User: The target is the DUF1659 domain-containing protein from Companilactobacillus.

Target sequence: MNWKKTSIIVTMGNDKYPKKVKATTYNNIVQDPTEEQIKAFVDGLLLLSDGDVYYSTQVIKHDLVNVAE

Starting minibinder: QEKELRKKIDRILEKYKGNNKALKSFFSKYKTNPKEAIYQVLYIISGALSLFKGEDDDFSPDDFDDNDNSQIAKSSLKSLKSELAEILQEELAQ

Folding the sequences together gives this model.
Amino acid sequence: MNWKKTSIIVTMGNDKYPKKVKATTYNNIVQDPTEEQIKAFVDGLLLLSDGDVYYSTQVIKHDLVNVAE
Amino acid sequence: QEKELRKKIDRILEKYKGNNKALKSFFSKYKTNPKEAIYQVLYIISGALSLFKGEDDDFSPDDFDDNDNSQIAKSSLKSLKSELAEILQEELAQ
Repeated sequence: MNWKKTSIIVTMGNDKYPKKVKATTYNNIVQDPTEEQIKAFVDGLLLLSDGDVYYSTQVIKHDLVNVAE
Repeated sequence: QEKELRKKIDRILEKYKGNNKALKSFFSKYKTNPKEAIYQVLYIISGALSLFKGEDDDFSPDDFDDNDNSQIAKSSLKSLKSELAEILQEELAQ
């Protein structure tokens, strides 16, 4: 299997969002993000946010599967 | 000297406000050492930017914006980083 790309989905809470939560997908992520890298990114997002509360991050890896005949 | 540093920090807090309590709370935590607060914020931003791949643009200018959230986040973090770094440069030059 060959890695193709990694994405994350960060879910934030804020009363200003229509459903009180907002899930945002971020592409162009390093292959194997560490918890520390994710926490640093979330901390950076919180520095720029207007009162967001962090809920969760989902990591999605996309691998290519080569099928030989 | 520290008075001018505090004024510059307040200008940045005003620019990035919108009830942005996170940034204000962080600088309040380091109120007796605002220079250290700036270093800590720069450290956080540098760590946050490390999450993204180095730039070999797989993205064509004519393509749709399926990476725009990452570009917006990177641009905003880089802008804040640049302004805080400039404040430190100005303080060291005095």

All structures and effects on binding here are model predictions, with no assay behind them. What does A48G do to the binder?

Advisor: Predicted affinity is far lower. The binder's A48, in helix 3, rests against target F41, and with glycine the binder cannot be placed reliably. Losing the methyl group probably costs both packing and helix stability.

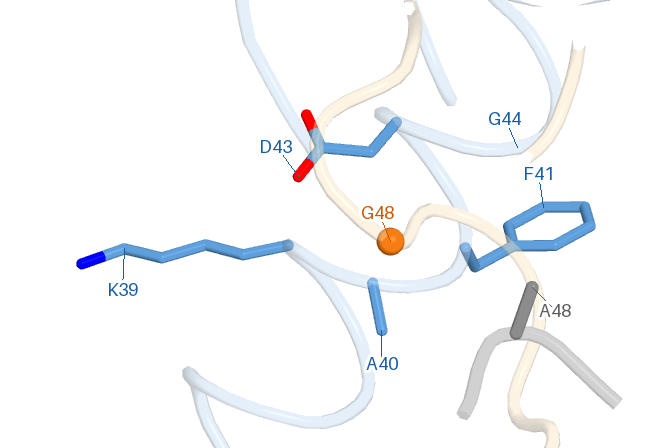
A48G, overlaid on the earlier pose near target A40, F41 and G44, with the old side chain gray, the new one orange and target residues blue. The close-ups each come from a single predicted structure, whose polar contacts are dashed; only those that persist from model to model count as bonds in the text.

User: What about A22L+S50Q?

Advisor: Predicted affinity is about the same, so the starting design stays. In binder helix 2, leucine keeps alanine's contact with target L47 and adds L46. In helix 3, position 50 loses its backbone hydrogen bond to target Q37. The effects may cancel.

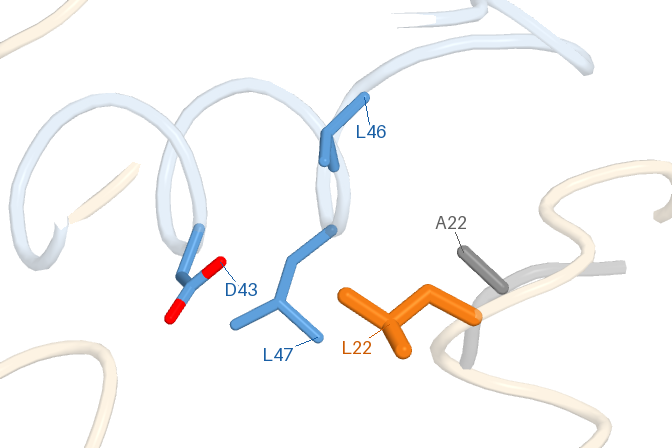
A22L beside target D43, L46 and L47.

User: And N19R+N69A?

Advisor: This mutant is predicted to bind more tightly and becomes the best design so far. Binder loop residue 19, which only grazed target D50, now lies against target L48, plausibly using arginine's long hydrocarbon stem. In helix 5, A69 keeps target Y26 but gives up T24 and a hydrogen bond to the T25 backbone. Neither change can be credited alone.

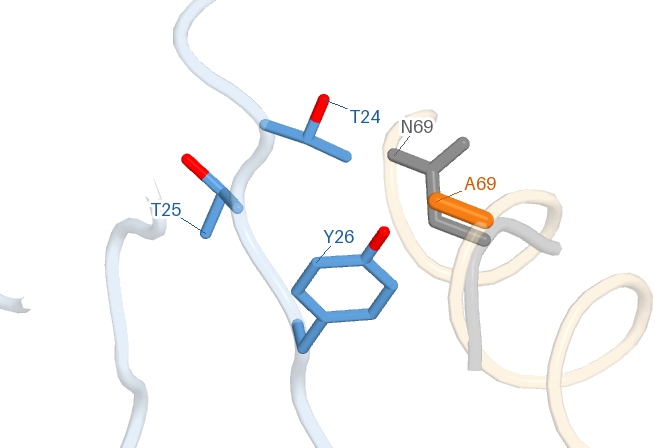
N69A beside target T24, T25 and Y26.

User: What happens on adding L51V+L77R?

Advisor: Binding is predicted to be far weaker, and no reliable complex emerges. The binder's L51 had fitted against target I29, Q37 and F41, and its L77 against target G44. A charge facing this nonpolar surface may be costly, as may the shorter, branched valine.

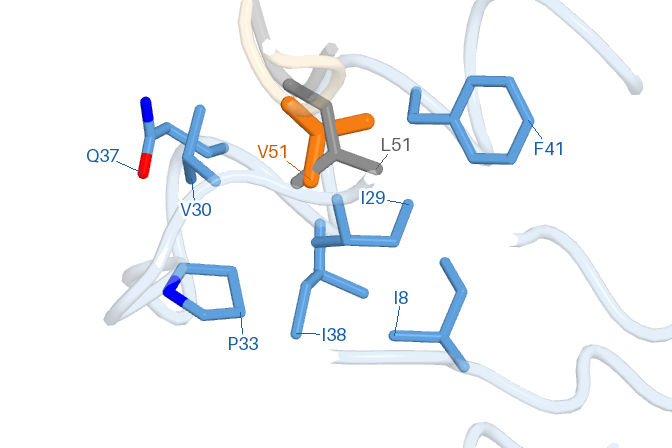
L51V among target I29, V30, Q37 and F41.

User: How does K21R+A22Y+L80Y fare?

Advisor: Its predicted affinity is lower. Binder Y22 meets target L47 as alanine did, while R21 loses lysine's faint contacts with the target's S49 loop. Binder positions 80 and 19 both loosen their hold on target L48, which may outweigh the hydrogen bonds gained elsewhere.

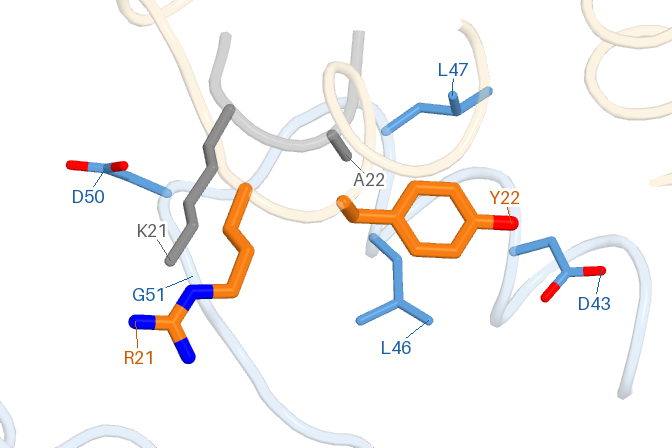
A22Y+K21R near target L46, L47, D50 and G51.

User: What about F52M+D57N?

Advisor: Predicted binding is essentially unchanged, and neither change is kept. In the binder's loop, methionine retains target F41 but loses I29. Binder L51 gains target P33 and I38, perhaps compensating. Position 57 has no lasting contact either way.

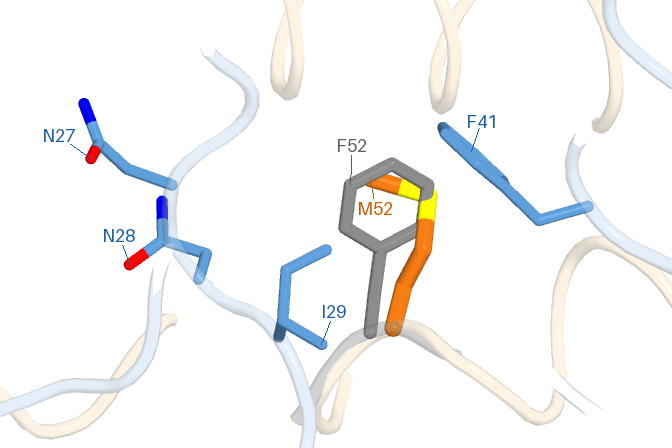
F52M beside target I29 and F41.

User: And L13I?

Advisor: The mutant is predicted to bind more weakly. Neither side chain engages the target from binder helix 1, so direct contacts don't explain it. Target L48 loses binder Y16 and gains binder S76, hinting at an internal rearrangement.

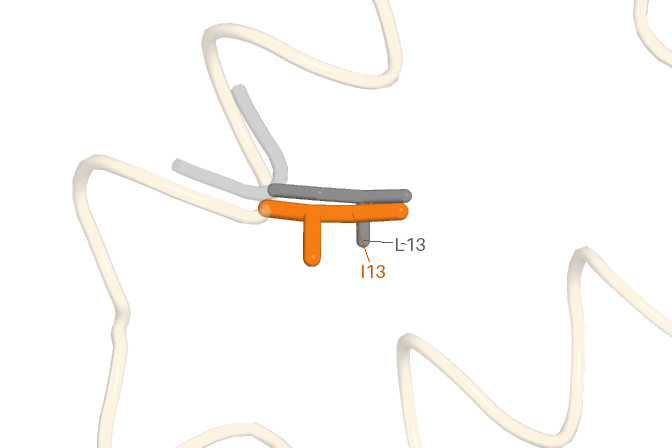
L13I, with no target residue close enough to draw.

User: What does L51E+F64W do?

Advisor: It leaves predicted affinity about level and is not carried forward. Binder E51 keeps leucine's backbone hydrogen bond with target V30 and its contacts with Q37 and F41. It loses target I29 but hydrogen-bonds to Q37, which may be why a polar residue is tolerated. Binder position 64 stays out of contact.

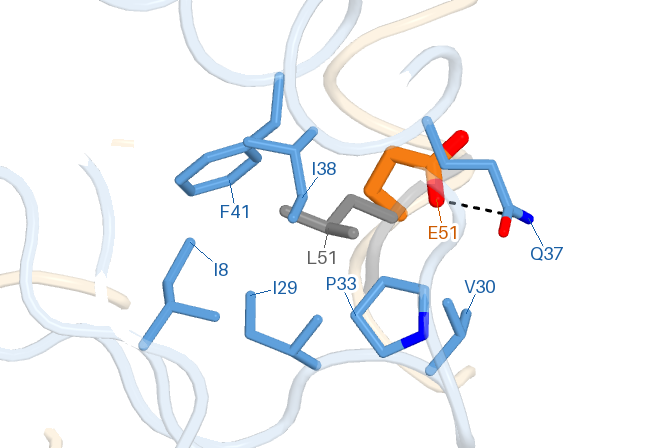
L51E among target I29, V30, Q37 and F41.

User: How about P61Y+A73G?

Advisor: Weaker binding is predicted. In binder helix 5, A73 had touched target F41, whereas glycine only skims L45. Nearby, binder A69 and S70 let go of target Y26 and N27, suggesting a looser helix. Position 61 makes no steady contact, though an indirect effect is possible.

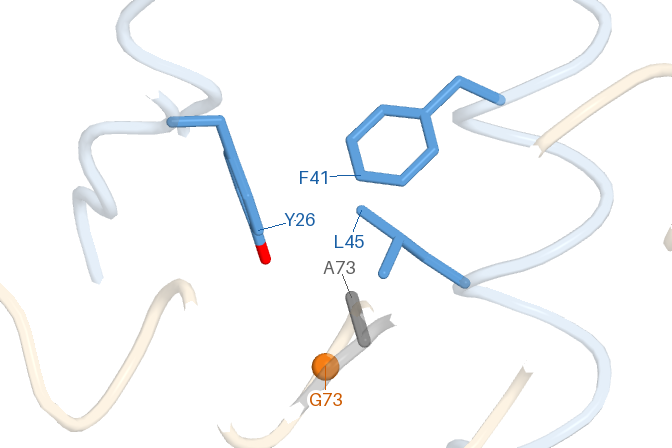
A73G near target Y26, F41 and L45.

User: And D66P?

Advisor: Predicted affinity hardly moves, so proline is not adopted. The binder's loop aspartate only brushed target N27, and proline makes no lasting contact, so there was probably little to lose.

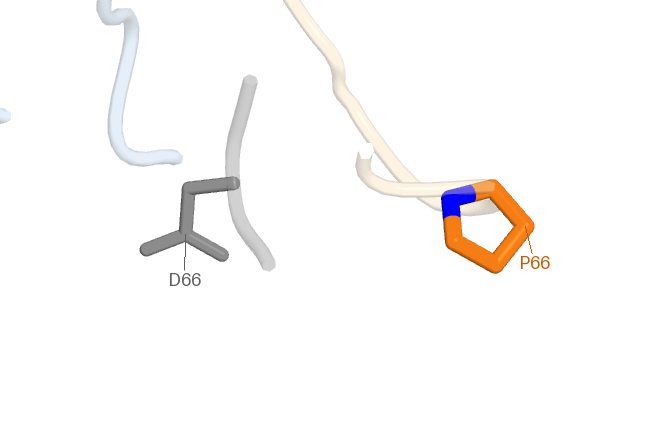
D66P, with the old binder overlaid on the new pose and no target residue close enough to draw.

User: What comes of A22G+S70T+L77F?

Advisor: Predicted affinity is higher, making this the best design so far. Where binder L77 reached only target G44, phenylalanine spans F41, G44, L45 and L48, plausibly filling the space beside the target's glycine. Binder G22 trades contact with target L47 for a backbone hydrogen bond with S49, and binder R19 and K21 bond to that backbone too. Binder T70 preserves serine's bond to target N27. Both the larger ring and the backbone pairing may help, but neither is isolated.

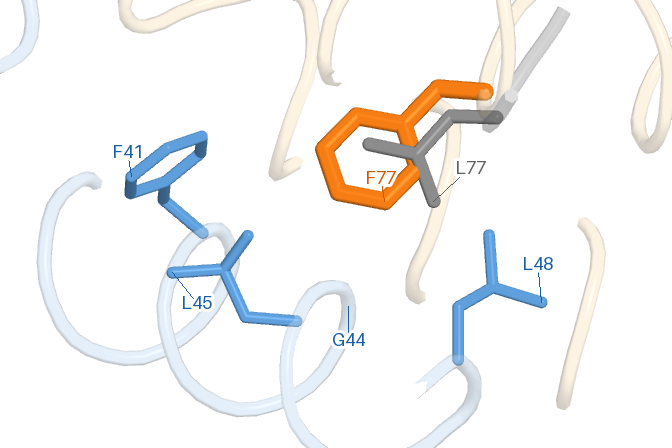
L77F against target F41, G44, L45 and L48.

User: From there, what about G18N+L51H+K53H?

Advisor: This mutant is predicted to bind far more weakly. Binder H51 keeps leucine's partners, but H53 loses lysine's packing against target N28 and I29, and binder A73 leaves target F41. Position 18 still just grazes target D50. Two polar rings may fit poorly around target I29, even with their backbone hydrogen bonds intact.

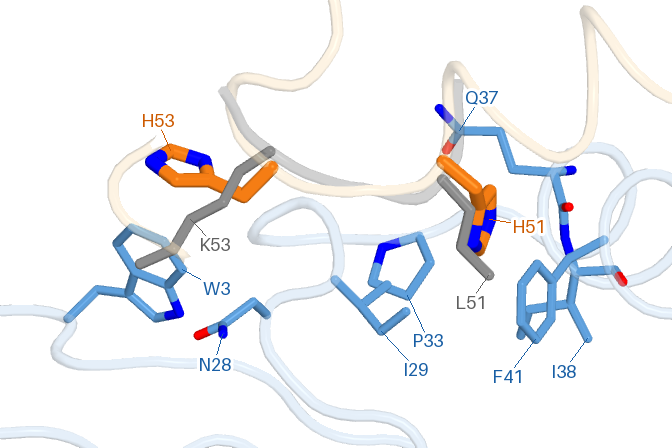
L51H+K53H near target W3, N28, I29, Q37 and F41.

User: And G18F+N20L+F52L?

Advisor: Predicted affinity falls sharply. Binder L52 holds target F41 but loses I29, and neighbouring K53 loses its backbone bond with target N28. Binder L20 gains target L48 as binder Y16 and L23 lose it, while F18 remains peripheral. Methionine at 52 also lost target I29 without penalty, so the wider disruption seems the likelier cause.

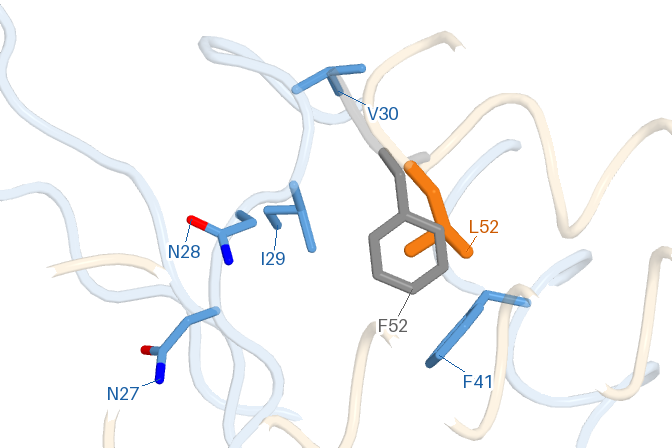
F52L near target N28, I29 and F41.

User: What does G47I do?

Advisor: It is predicted to tighten binding, giving a new best design so far. Glycine in binder helix 3 scarcely reached target Q37 and A40, whereas isoleucine lies against both and E36. Binder I44 and A48 also gain target A40, and binder V41 gains target L47. This single change probably fills a gap between the two helices.

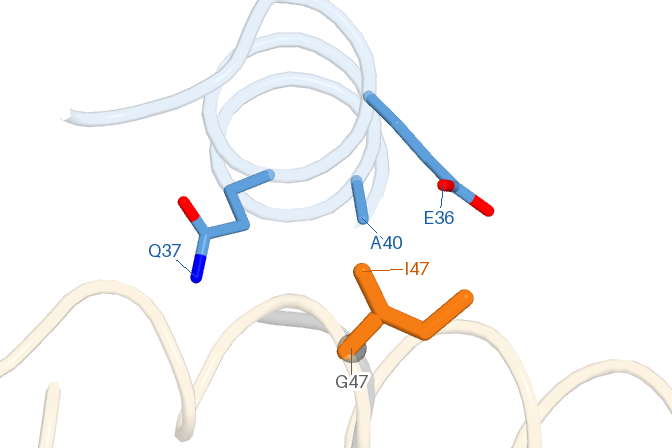
G47I against target E36, Q37 and A40.

User: How about F64E?

Advisor: No real difference in affinity is predicted, and the change is dropped. Position 64, in binder helix 4, has no steady target contact with either residue, which likely explains its tolerance.

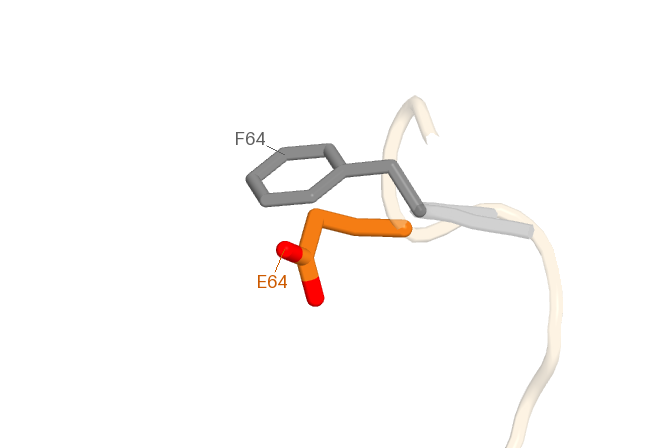
F64E, with no target residue close enough to draw.

User: And K21E?

Advisor: Predicted affinity is similar, so lysine stays. Binder E21 still touches target D50, but brings like charges together and loses the backbone bond with target S49. The contacts don't explain why this costs so little.

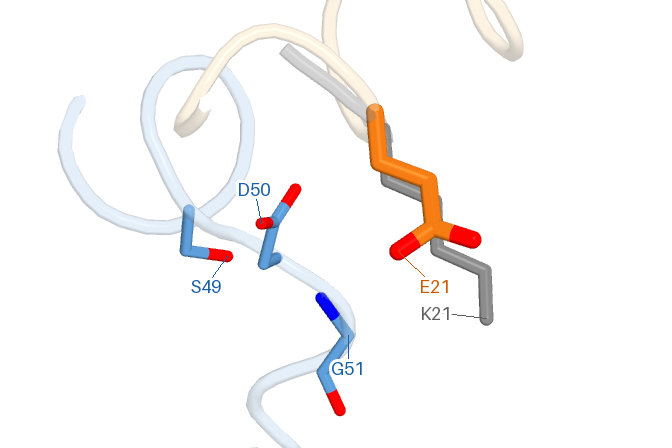
K21E beside target S49, D50 and G51.

User: What about Q1S+K53L+D66P?

Advisor: The mutant is predicted to bind about as tightly and is not kept. Binder L53 reproduces lysine's contacts with target W3, N28, I29 and V30, backbone bond included, suggesting that hydrocarbon matters more than charge here. Binder P66 loses aspartate's hydrogen bond to target N28, and its neighbours lose bonds to target T25 and N27. Position 1 stays out of contact.

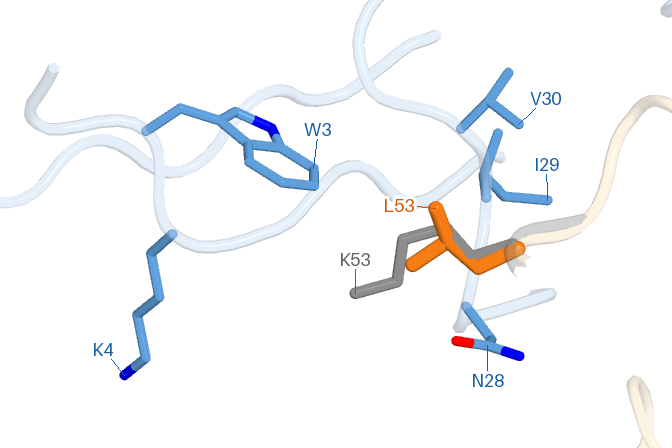
K53L among target W3, N28, I29 and V30.

User: How does N20S+N67S fare?

Advisor: Predicted affinity is lower. In the binder's loop, the shorter S67 loses asparagine's hydrogen bond to the target's T25 backbone. Position 20 remains marginal, but adjacent K21 loses its bond with target S49. Each bond has disappeared before without penalty, so neither loss alone is a sure explanation.

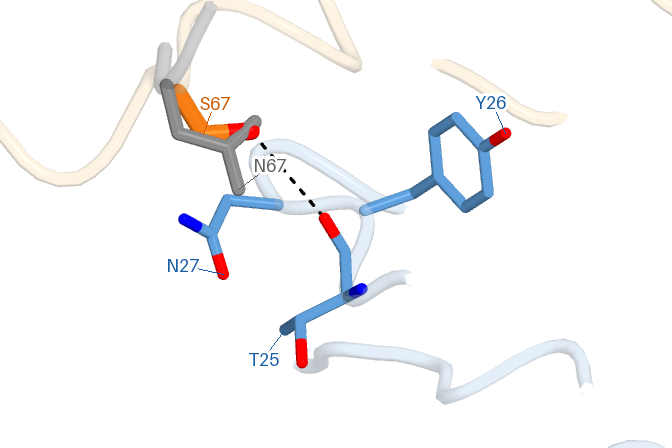
N67S near target T25, Y26 and N27.

User: And N20P+G22I+K53E?

Advisor: Far weaker binding is predicted. Binder P20 gains target L48 and binder I22 gains target L46, L47 and G51, but positions 19 and 22 lose their backbone bonds with target S49. Binder E53 keeps target W3 and N28 while losing I29 and V30. Proline and isoleucine may distort the start of helix 2, though glutamate could share the blame.

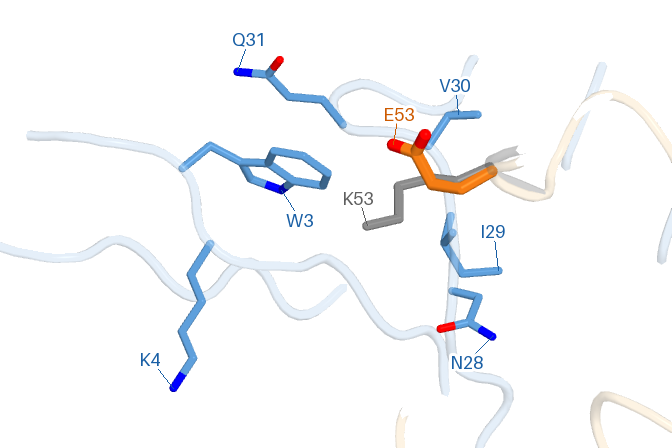
K53E near target W3, N28, I29 and V30.

User: Which design is best overall?

Advisor: The one carrying N19R+A22G+G47I+N69A+S70T+L77F. It is predicted to bind far more tightly than the start, with a confidently modelled interface.

Final sequence: QEKELRKKIDRILEKYKGRNKGLKSFFSKYKTNPKEAIYQVLYIISIALSLFKGEDDDFSPDDFDDNDATQIAKSSFKSLKSELAEILQEELAQ

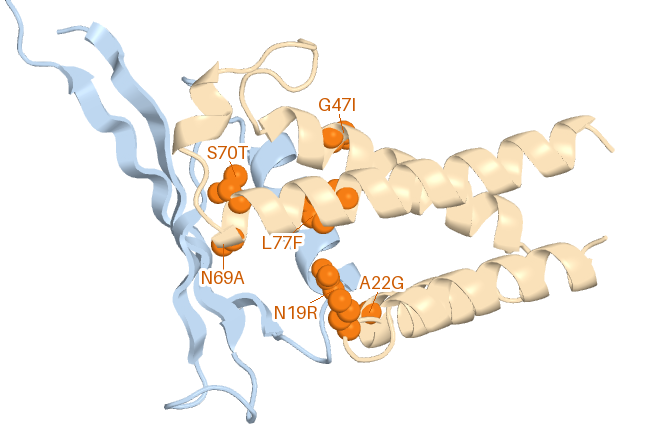
The final complex, with the target pale blue, the binder pale orange and side chains that differ from the start as orange spheres.

User: What does this target want from a binder?

Advisor: The predictions favor nonpolar coverage of the target helix from E36 to L48. That means isoleucine at binder 47 against target A40, an aromatic ring at 77 over target G44, and alanines at 48 and 73 against target F41. Binder Y16, R19, L23, I44 and L80 help enclose target L47 and L48.

They also favor backbone pairing on either side. Binder 19 to 22 meets target S49, with glycine at 22, while binder 51 and 53 pair with target V30 and N28. Leucine or glutamate serves at binder 51, phenylalanine or methionine at 52, and lysine or leucine at 53. Binder 64 and 66 appear tolerant.

The predictions argue against A48G and L13I individually. Less certainly, since these came with other changes, they disfavor glycine at binder 73, arginine at 77, histidines at 51 and 53, and proline at 20 with isoleucine at 22.